Design review of a nanobody against a RelE/ParE family toxin

The target is a RelE/ParE family toxin from a type II toxin-antitoxin system of Bacillota, and the binder is a nanobody of 113 residues.

Target sequence: MYNVIVPSKVSLEIITELDFWSQKNESFTEKVAVEIDFHLTQTLKYNPGFGAMKAKTANLYYYLIQKRFKLVFEVDELNKQVIVHYFFNTRKAISEYI

Starting nanobody: DVQLQASGGGSVQAGGSLRLSCVASQNVAGTTFSGWYRQVPGSQRERVALIDNGHTKNAGSVEGRFTISRDNAKNSIYLQMNNLKPEDSAVYYCRAYGGGSYWGQGTQVTVSS

Here is the predicted structure of the unmutated complex.
């Protein structure tokens, strides 16, 4: 079992996207929210990296959420921690570097 | 099984204040993100406010008047509503995520002019 660390900046990224999309498409937003919660409370806690994609940056992995967002993380096996680094829309420029 | 209990609704004159509370069972302690929603009969439920890790987002219609907060030690989510208007009248629902998606039962807020 891993300790999942979600830094404050990532929490802000998450609620910023949920807030934006809740105004445009609540059904889509709900699917995104449920999937984020599943990764943060289940996948990353008990089986980090299962079904994840490798990022361009070494030691980073991501889950693609609703074909629109990346939840990017690192697994620290020594300390049994998962550190979430980013949550962003795949159409933003940062997606080209990660 | 997680349950959310919403309270604090009531009737108030325009310009007044109310504070809503939502207490979760101890199974949602350390949930991810949470929020308050509201619904007027015949309309879709709409987001009022979201909170995660101290960051908040308000719907434009309540910005500057409503404040969402969370007390993890008490498993509680709050909505402080100031300068209430008749258009704020609705059933207010709290919501939390934490290994699932959970809704409170709702609490009625009625604002008279």
């Amino acid at each position: 079992m891993y300790n999942v660390i979600v830094p404050s900046k990532v929490s802000l990224e998450i609620i910023t996207e949920l807030d934006f999309w809740s105004q445009k498409n609540e059904s889509f937003t709900e699917k995104v929210a449920v999937e984020i919660d599943f990764h943060l409370t289940q996948t990353l806690k008990y089986n980090p990296g299962f079904g994840a994609m490798k990022a361009k940056t070494a030691n980073l992995y991501y889950y693609l959420i609703q074909k629109r967002f990346k939840l990017v993380f690192e697994v620290d096996e020594l300390n049994k921690q998962v550190i979430v680094h980013y949550f962003f829309n795949t159409r933003k420029a940062i997606s080209e570097y990660i | 099984d997680v349950q959310l209990q919403a309270s604090g609704g009531g009737s108030v004159q325009a310009g007044g204040s109310l504070r809503l509370s939502c207490v979760a069972s101890q199974n949602v302690a350390g949930t991810t993100f949470s929020g308050w929603y509201r619904q007027v009969p015949g309309s879709q439920r709409e987001r009022v406010a979201l909170i995660d890790n101290g960051h908040t987002k308000n719907a434009g219609s309540v910005e500057g008047r409503f404040t969402i907060s969370r007390d993890n030690a008490k498993n509680s989510i709050y909505l402080q509503m100031n300068n209430l208007k008749p258009e704020d009248s609705a059933v207010y629902y709290c919501r939390a995520y934490g290994g699932g998606s959970y809704w409170g039962q709702g609490t009625q807020v009625t604002v008279s002019s």

The site is mostly helical. One stretch of the target runs from Ser8 to Gln23 and another from Glu26 to Gln42, with Val6 on a nearby loop. It mixes hydrophobic residues, including Ile14, Ile15, Leu18 and Leu40, with acidic ones, including Asp19, Glu30 and Asp37. The starting nanobody meets it with all three binding loops (CDR1, CDR2 and CDR3) and with framework Arg47. Numbering is sequential along each chain and follows no antibody scheme.

Nothing here is measured: the structures are computed, and each effect on binding is a prediction drawn from the modelled interface. Each variant makes one swap in the working design, meaning the best design so far, and is compared with it.

The first variant has aspartate in place of Tyr97 in CDR3, where the tyrosine hydrogen-bonds to the target's Glu30 and lies against Ala33 and Asp37. All told, this variant is predicted to bind much more weakly, and Tyr97 stays. No reliable binding pose emerges, so there are no new contacts to read. A likely reason is that the swap removes a broad ring and sets a negative charge near two target carboxylates.

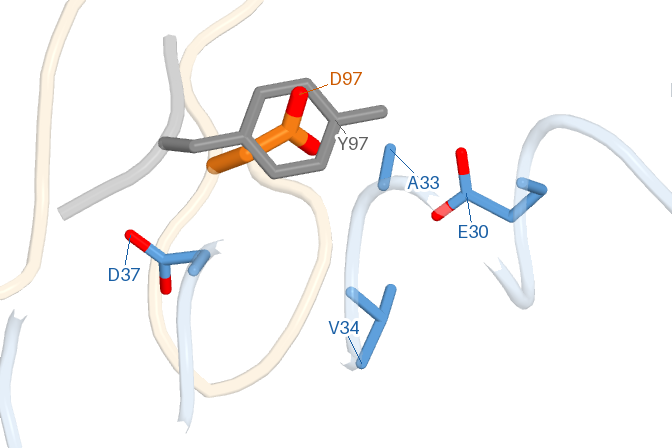
Aspartate in place of Tyr97, laid onto the earlier design's pose, with the old side chain in gray, the new one in orange and target Glu30, Ala33, Val34 and Asp37 in blue. Only one of the repeated predictions is pictured each time, with dashes for its possible hydrogen bonds; the description keeps to bonds found in a majority of the models.

Next comes alanine in place of Gly100, one of three consecutive CDR3 glycines whose backbones hydrogen-bond to the target's Asp37. Once alanine is in the sequence, affinity is expected to be far lower, and the swap is dropped. Ala100 only grazes Asp37, and the binder's Gly98 loses its bond too. The loop probably needs a shape, or a closeness of approach, that even a methyl group disturbs.

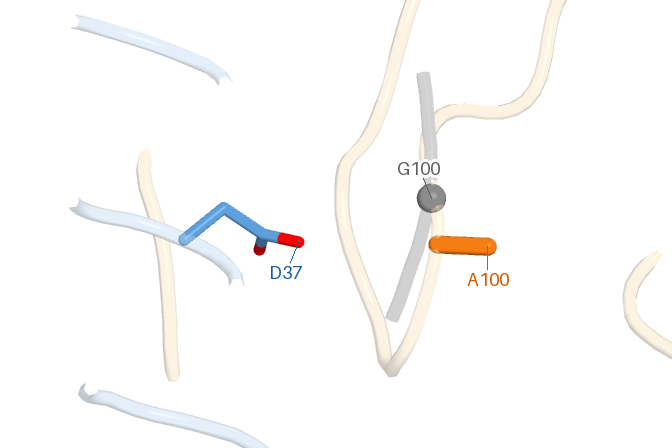
Alanine in place of Gly100, with target Asp37.

In CDR2, asparagine goes in place of Leu50, which rests against the target's Leu18 and Asp19. According to the prediction, this variant binds worse than the working design. Asn50 hydrogen-bonds to target Asp19 and Ser22, but the nanobody shifts, and its Thr32 loses target Asp37 and Leu40. The new polar bonds apparently do not repay the lost hydrophobic fit, and leucine stays.

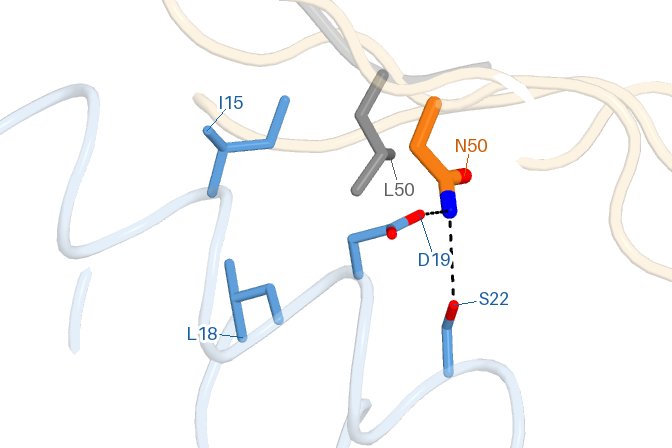
Asparagine in place of Leu50, with target Ile15, Leu18, Asp19 and Ser22.

Valine in place of Leu50 alters the same contact with the target's Leu18 and Asp19. The computed call is much worse, so leucine stays again. Val50 touches target Ile15 and Asp19 but not Leu18, while the binder's Phe33 loses target Ile14 and Ala33. Both swaps at this position give up Leu18, which suggests that leucine's reach matters as well as its hydrophobicity.

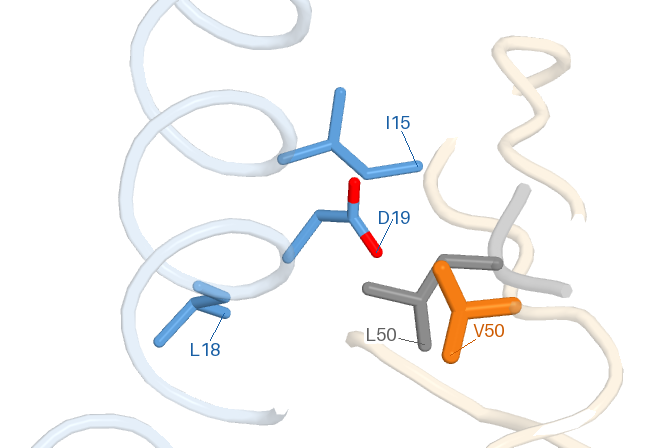
Valine in place of Leu50, with target Ile15, Leu18 and Asp19.

Another variant has tryptophan in place of Ser101, a CDR3 residue in faint contact with the target's Glu30. Predicted binding is severely impaired, and the swap is discarded. The indole lies across target Glu30, Ala33 and Val34, but the pose moves: the binder's Thr32 leaves target Asp37 and Leu40, and its Phe33 leaves target Ile14. Making room for the large ring seems to pull CDR1 out of position.

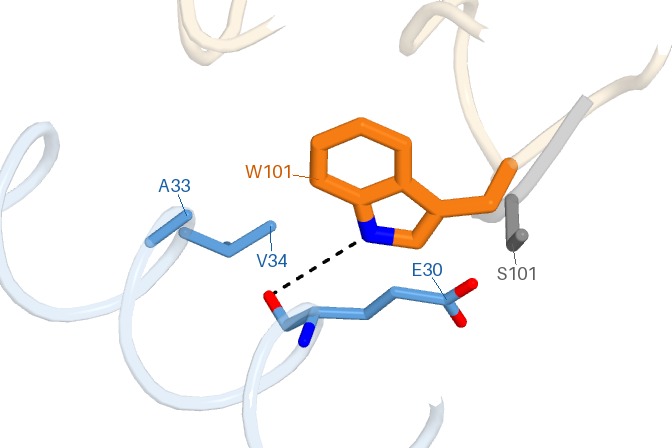
Tryptophan in place of Ser101, with the old binder laid onto the new pose beside target Glu30, Ala33 and Val34.

Back in CDR2, tryptophan goes in place of Asn53, which only brushes the target's Val6, Pro7, Ser8 and Ser11. Overall, the variant is predicted to bind about as well as the working design, and it is not adopted. Trp53 settles against target Val6, Ser11 and Leu40, but hydrogen bonds disappear between binder His55 and the target's Ser8 backbone and between binder Tyr97 and target Glu30. Gains and losses may simply cancel.

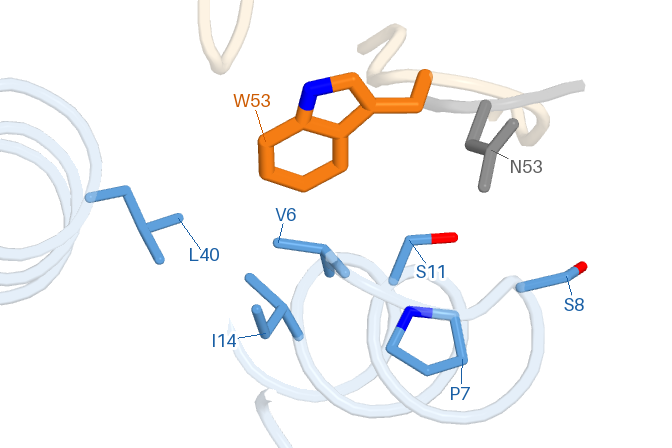
Tryptophan in place of Asn53, with target Val6, Pro7, Ser8, Ser11, Ile14 and Leu40.

Tyrosine in place of Gly99 changes the middle of the three CDR3 glycines bonded to the target's Asp37. With tyrosine there, modelled affinity is far lower, and the glycine is retained. Tyr99 reaches target Gln42, but its backbone no longer bonds to Asp37. A ring contact at the edge of the site looks like a poor exchange for that bond.

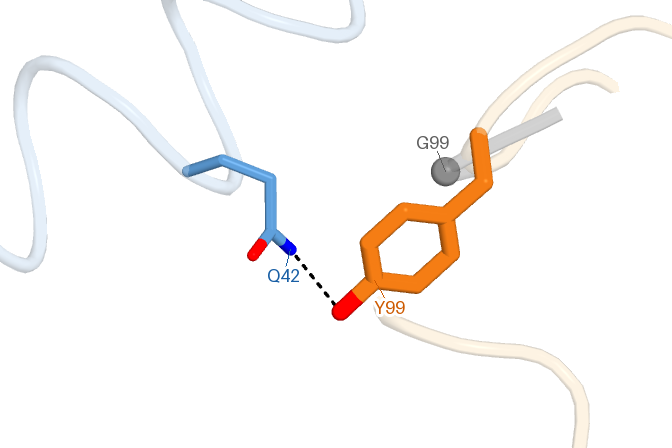
Tyrosine in place of Gly99, with the old binder laid onto the new pose beside target Gln42.

In CDR1, leucine goes in place of Thr31, which has no consistent contact with the target. The prediction has this variant binding better than the working design, so Leu31 is carried forward. The leucine makes no consistent contact either, and none is gained or lost elsewhere. The contacts do not explain the improvement.

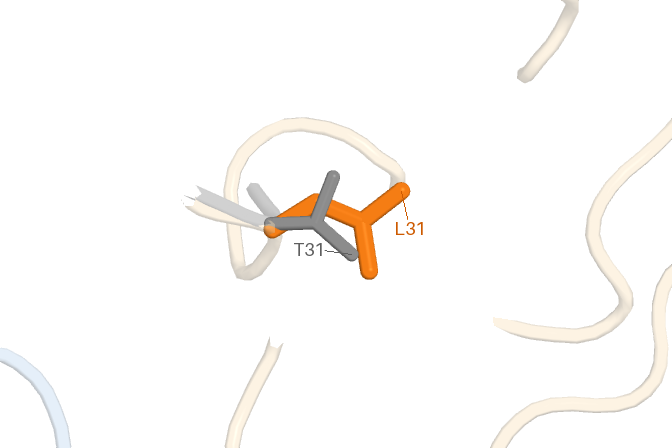
Leucine in place of Thr31, with no target residue near enough to be drawn.

The next variant has alanine in place of Asp52, a CDR2 residue that touches and hydrogen-bonds to the target's Ser11. The call on predicted binding is worse, and the swap is not kept. Ala52 contacts target Ile15 but gives up Ser11. A lone methyl group probably buries too little surface to make up for the hydrogen bond.

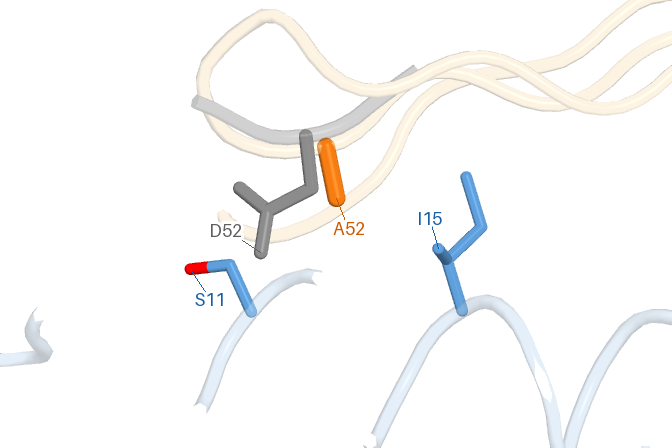
Alanine in place of Asp52, with target Ser11 and Ile15.

One position along, glutamate goes in place of Asn53, which in the working design now sits against the target's Ser11. In terms of modelled binding, the variant is impaired, and asparagine stays. Glu53 finds no lasting partner, and the binder's His55 loses its bond to the target's Ser8 backbone. Since tryptophan is tolerated here, the cost more likely comes from charge than from size, perhaps because the binder's own Asp52 is adjacent.

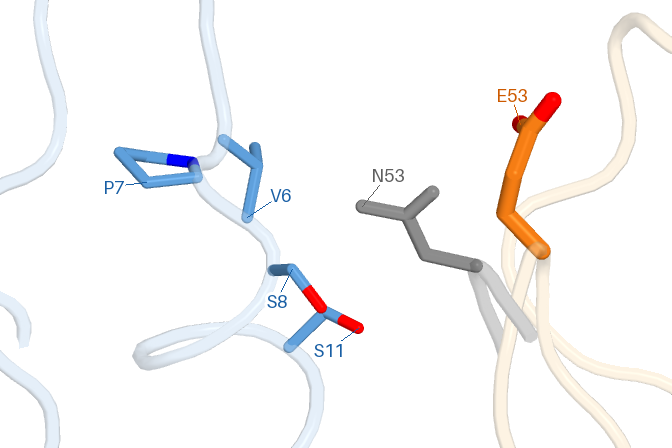
Glutamate in place of Asn53, with target Val6, Pro7, Ser8 and Ser11.

Tyrosine in place of Phe33 adds a hydroxyl to the CDR1 ring that sits among the target's Ile14, Leu18, Ala33 and Ile36. On balance, this variant is expected to bind more weakly, and Phe33 remains. Tyr33 keeps those contacts and adds hydrogen bonds to the target backbone at Ala33 and Asp37, so the contacts alone do not account for the result. Burying a hydroxyl in a hydrophobic pocket may cost more than its bonds return.

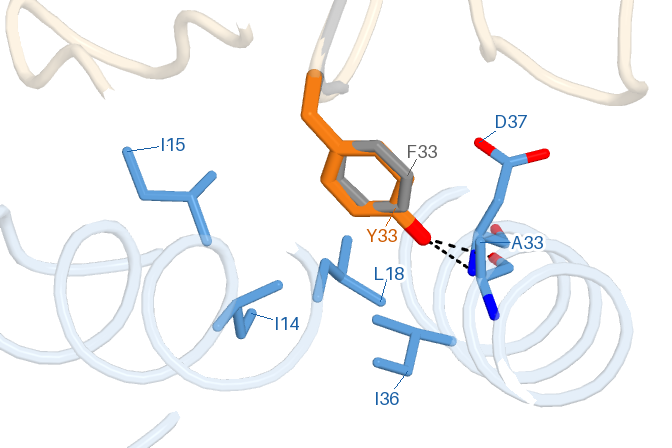
Tyrosine in place of Phe33, with target Ile14, Ile15, Leu18, Ala33, Ile36 and Asp37.

Phenylalanine in place of Asp52 again replaces the CDR2 side chain bonded to the target's Ser11. Once phenylalanine is in the sequence, predicted affinity is higher, and Phe52 joins Leu31 in the working design. The ring lies against target Val6, Ser11, Ile14, Ile15 and Leu40, and the binder's Asn53 gains a bond to the target's Val6 backbone. Phenylalanine appears to fill a largely hydrophobic patch spanning both helical stretches, which aspartate and alanine leave mostly uncovered.

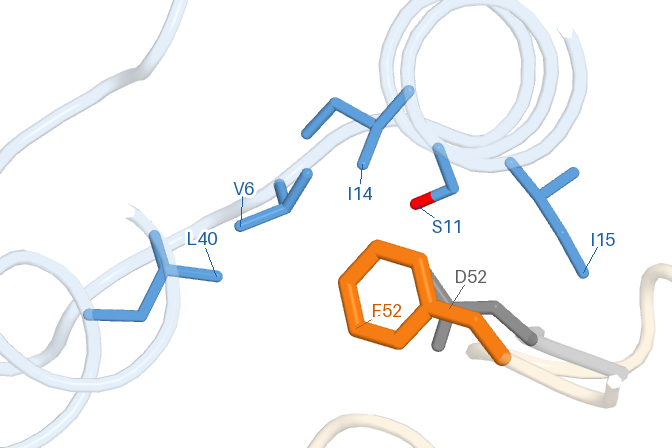
Phenylalanine in place of Asp52, with target Val6, Ser11, Ile14, Ile15 and Leu40.

Also in CDR2, aspartate goes in place of Gly54, which makes no regular contact with the target. According to the prediction, this variant binds much as the working design does, so the glycine is left alone. Asp54 hydrogen-bonds to target Ser8, while the neighboring Asn53 loses its bond to target Val6 and some contact with Ser11. This looks like one peripheral polar contact traded for another.

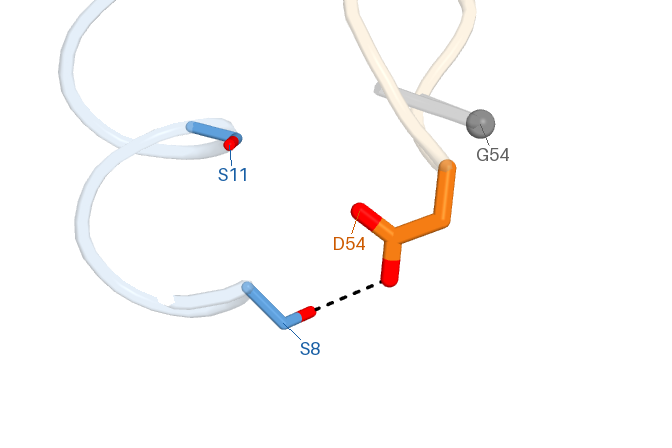
Aspartate in place of Gly54, with target Ser8 and Ser11.

Alanine in place of Asn53 shortens a binder side chain that now hydrogen-bonds to the target's Ser11 and Val6 backbone. The computed call is no real difference, and the working design keeps asparagine. Ala53 only skims target Ser11, which picks up a bond from the binder's His55. Either the asparagine's bonds contribute little or the histidine compensates for them.

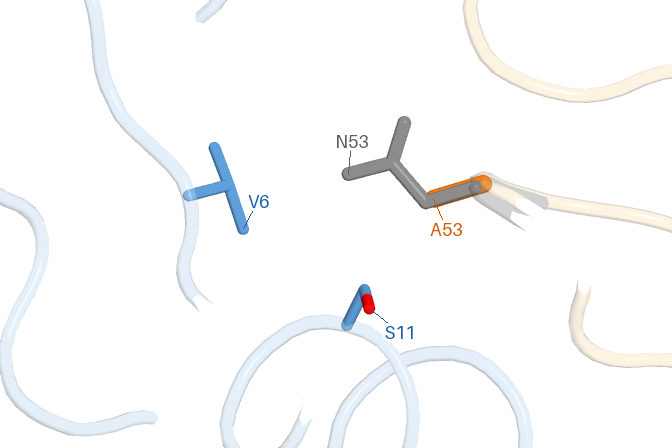
Alanine in place of Asn53, with target Val6 and Ser11.

In CDR3, isoleucine goes in place of Gly99, whose backbone bonds to the target's Asp37. Binding is predicted to be impaired, and the swap is set aside. Ile99 hardly meets Asp37, the binder's Gly98 loses its bond to that residue, and its Tyr97 loses the bond to target Glu30. With an aromatic and a branched side chain both unfavorable at position 99, the loop probably depends on glycine there.

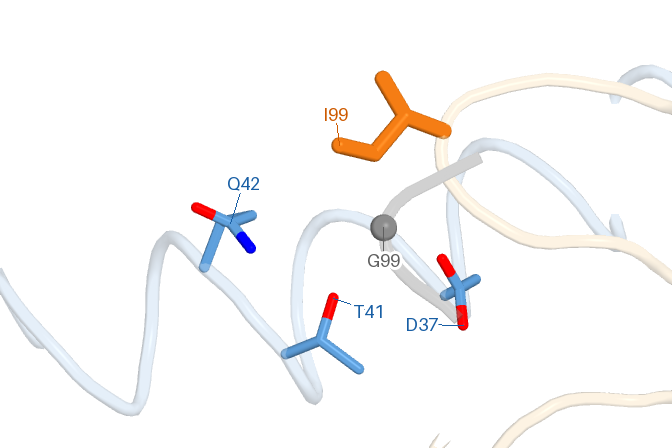
Isoleucine in place of Gly99, with target Asp37, Thr41 and Gln42.

Histidine in place of Tyr97 changes the CDR3 ring that bonds to the target's Glu30 and lies along Glu30, Ala33 and Asp37. All told, the variant is modelled as binding more weakly, and tyrosine stays. His97 touches target Ala33 and Val34, with no bond to Glu30. The binder's Leu31 now reaches target Val6 and Leu40, but its Thr32 loses the Asp37 bond and the Leu40 contact. Like aspartate, histidine likely lacks the length to span this helical surface as tyrosine does.

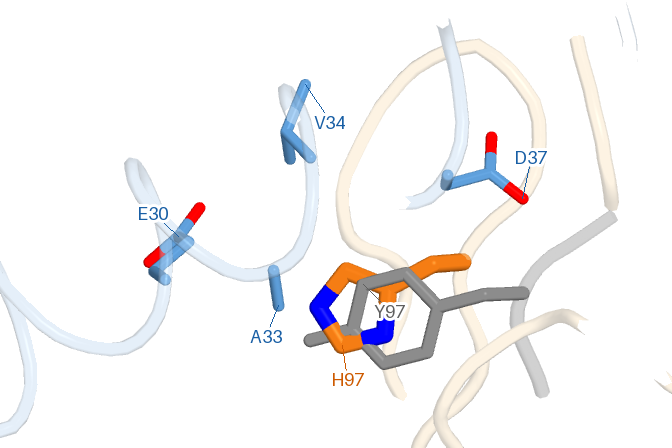
Histidine in place of Tyr97, with target Glu30, Ala33, Val34 and Asp37.

In CDR2, tryptophan goes in place of Phe52, which covers the target's Val6, Ser11, Ile14, Ile15 and Leu40. With tryptophan in the sequence, expected affinity is far lower, and Phe52 is kept. Trp52 touches the same residues, but the binder's Thr32 loses close contact with target Asp37 and Leu40, and its Asn53 loses the bond to target Val6. The patch seems to have a size limit, beyond which the ring crowds its neighbors.

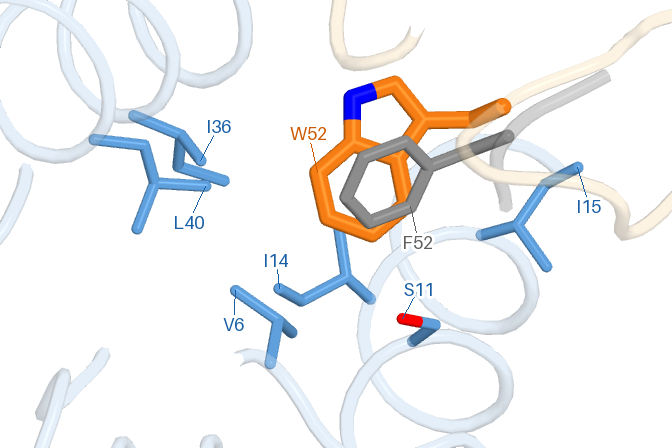
Tryptophan in place of Phe52, with target Val6, Ser11, Ile14, Ile15, Ile36 and Leu40.

Histidine in place of Thr32 alters a CDR1 residue that hydrogen-bonds to the target's Asp37 and nestles against it and Leu40. The prediction puts this variant's binding below that of the working design, and threonine stays. His32 still bonds to Asp37 but loses Leu40. In CDR3, Gly98 and Gly100 lose their bonds to target Asp37, and Tyr97 its bond to target Glu30. The bulkier ring probably disturbs the way the two loops share Asp37.

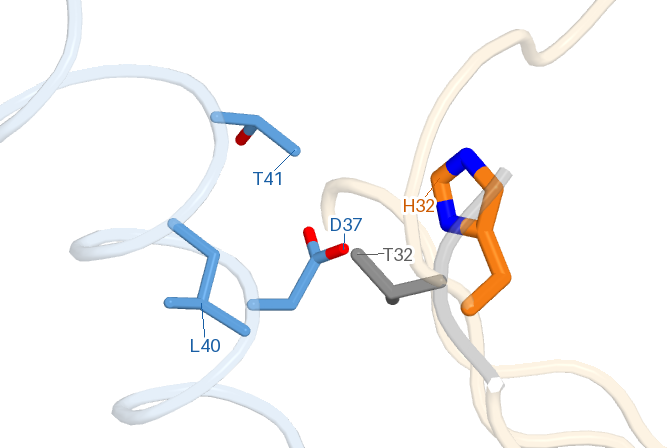
Histidine in place of Thr32, with target Asp37, Leu40 and Thr41.

In CDR3, tyrosine goes in place of Gly100, another backbone partner of the target's Asp37. The computed call is worse, and the glycine remains. Tyr100 makes only glancing contact with target Val34, and the bonds from binder Gly98 to Asp37 and from binder Tyr97 to target Glu30 are lost. The nanobody's framework Tyr37 gains a bond to target Glu26, apparently too little to compensate. As with alanine, a side chain here seems to unseat the loop.

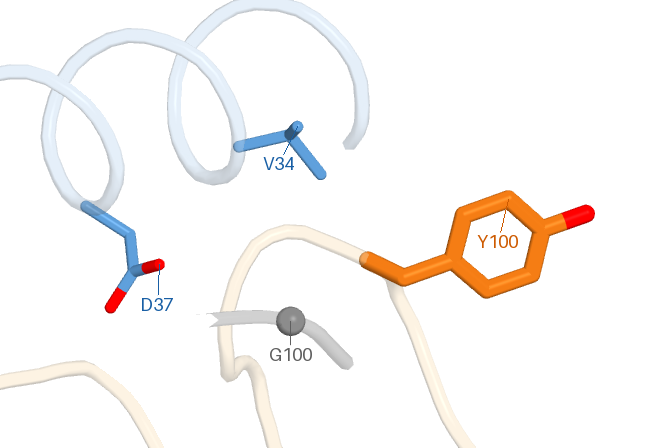
Tyrosine in place of Gly100, with target Val34 and Asp37.

The best design overall carries leucine in place of Thr31 and phenylalanine in place of Asp52. It is predicted to bind better than the starting nanobody, and its interface is modelled with confidence.

Final nanobody: DVQLQASGGGSVQAGGSLRLSCVASQNVAGLTFSGWYRQVPGSQRERVALIFNGHTKNAGSVEGRFTISRDNAKNSIYLQMNNLKPEDSAVYYCRAYGGGSYWGQGTQVTVSS

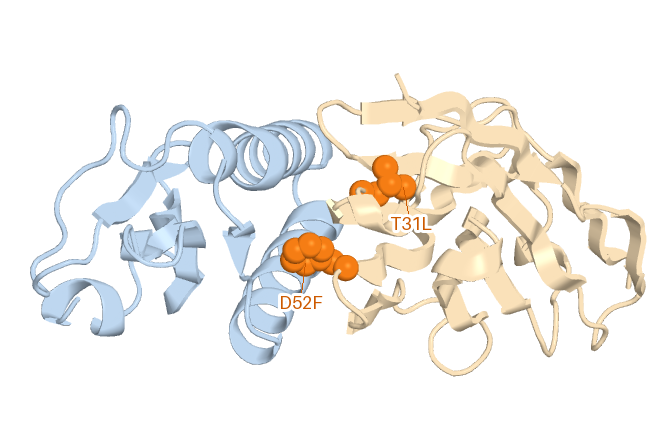
The whole final complex, with the target in pale blue, the binder in pale orange and the binder's Leu31 and Phe52 side chains as orange spheres.

The predictions favor a binder that covers this target's hydrophobic surface with closely fitted nonpolar side chains. Binder Phe33 sits among target Ile14, Leu18, Ala33 and Ile36, binder Leu50 meets target Ile15 and Leu18, and binder Phe52 covers the patch formed by target Val6, Ser11, Ile14, Ile15 and Leu40. Even close relatives fare worse: tyrosine at 33, valine at 50 and tryptophan at 52. Leucine is also favored over threonine at binder position 31, for no reason visible in the contacts.

The predictions also favor keeping the target's acidic residues paired. Target Asp37 takes hydrogen bonds from the binder's small Thr32 and from the backbones of Gly98, Gly99 and Gly100, while target Glu30 takes one from binder Tyr97. In the final model, binder Arg95 forms salt bridges with target Glu26 and Glu30, binder Arg47 forms one with target Asp19, and binder His55 and Lys57 line the first helical stretch, although no swap tests these four positions or Gly98.

Binder positions 53 and 54 look the most tolerant, though extra contacts there bring no predicted gain. The changes to avoid are side chains at binder positions 99 and 100, added bulk at 32 or 101, a polar residue at 50, a shorter or acidic residue at 97, and glutamate at 53, at least beside Asp52. New contacts are generally not favored when they come at the expense of the hydrogen bonds around the target's Asp37.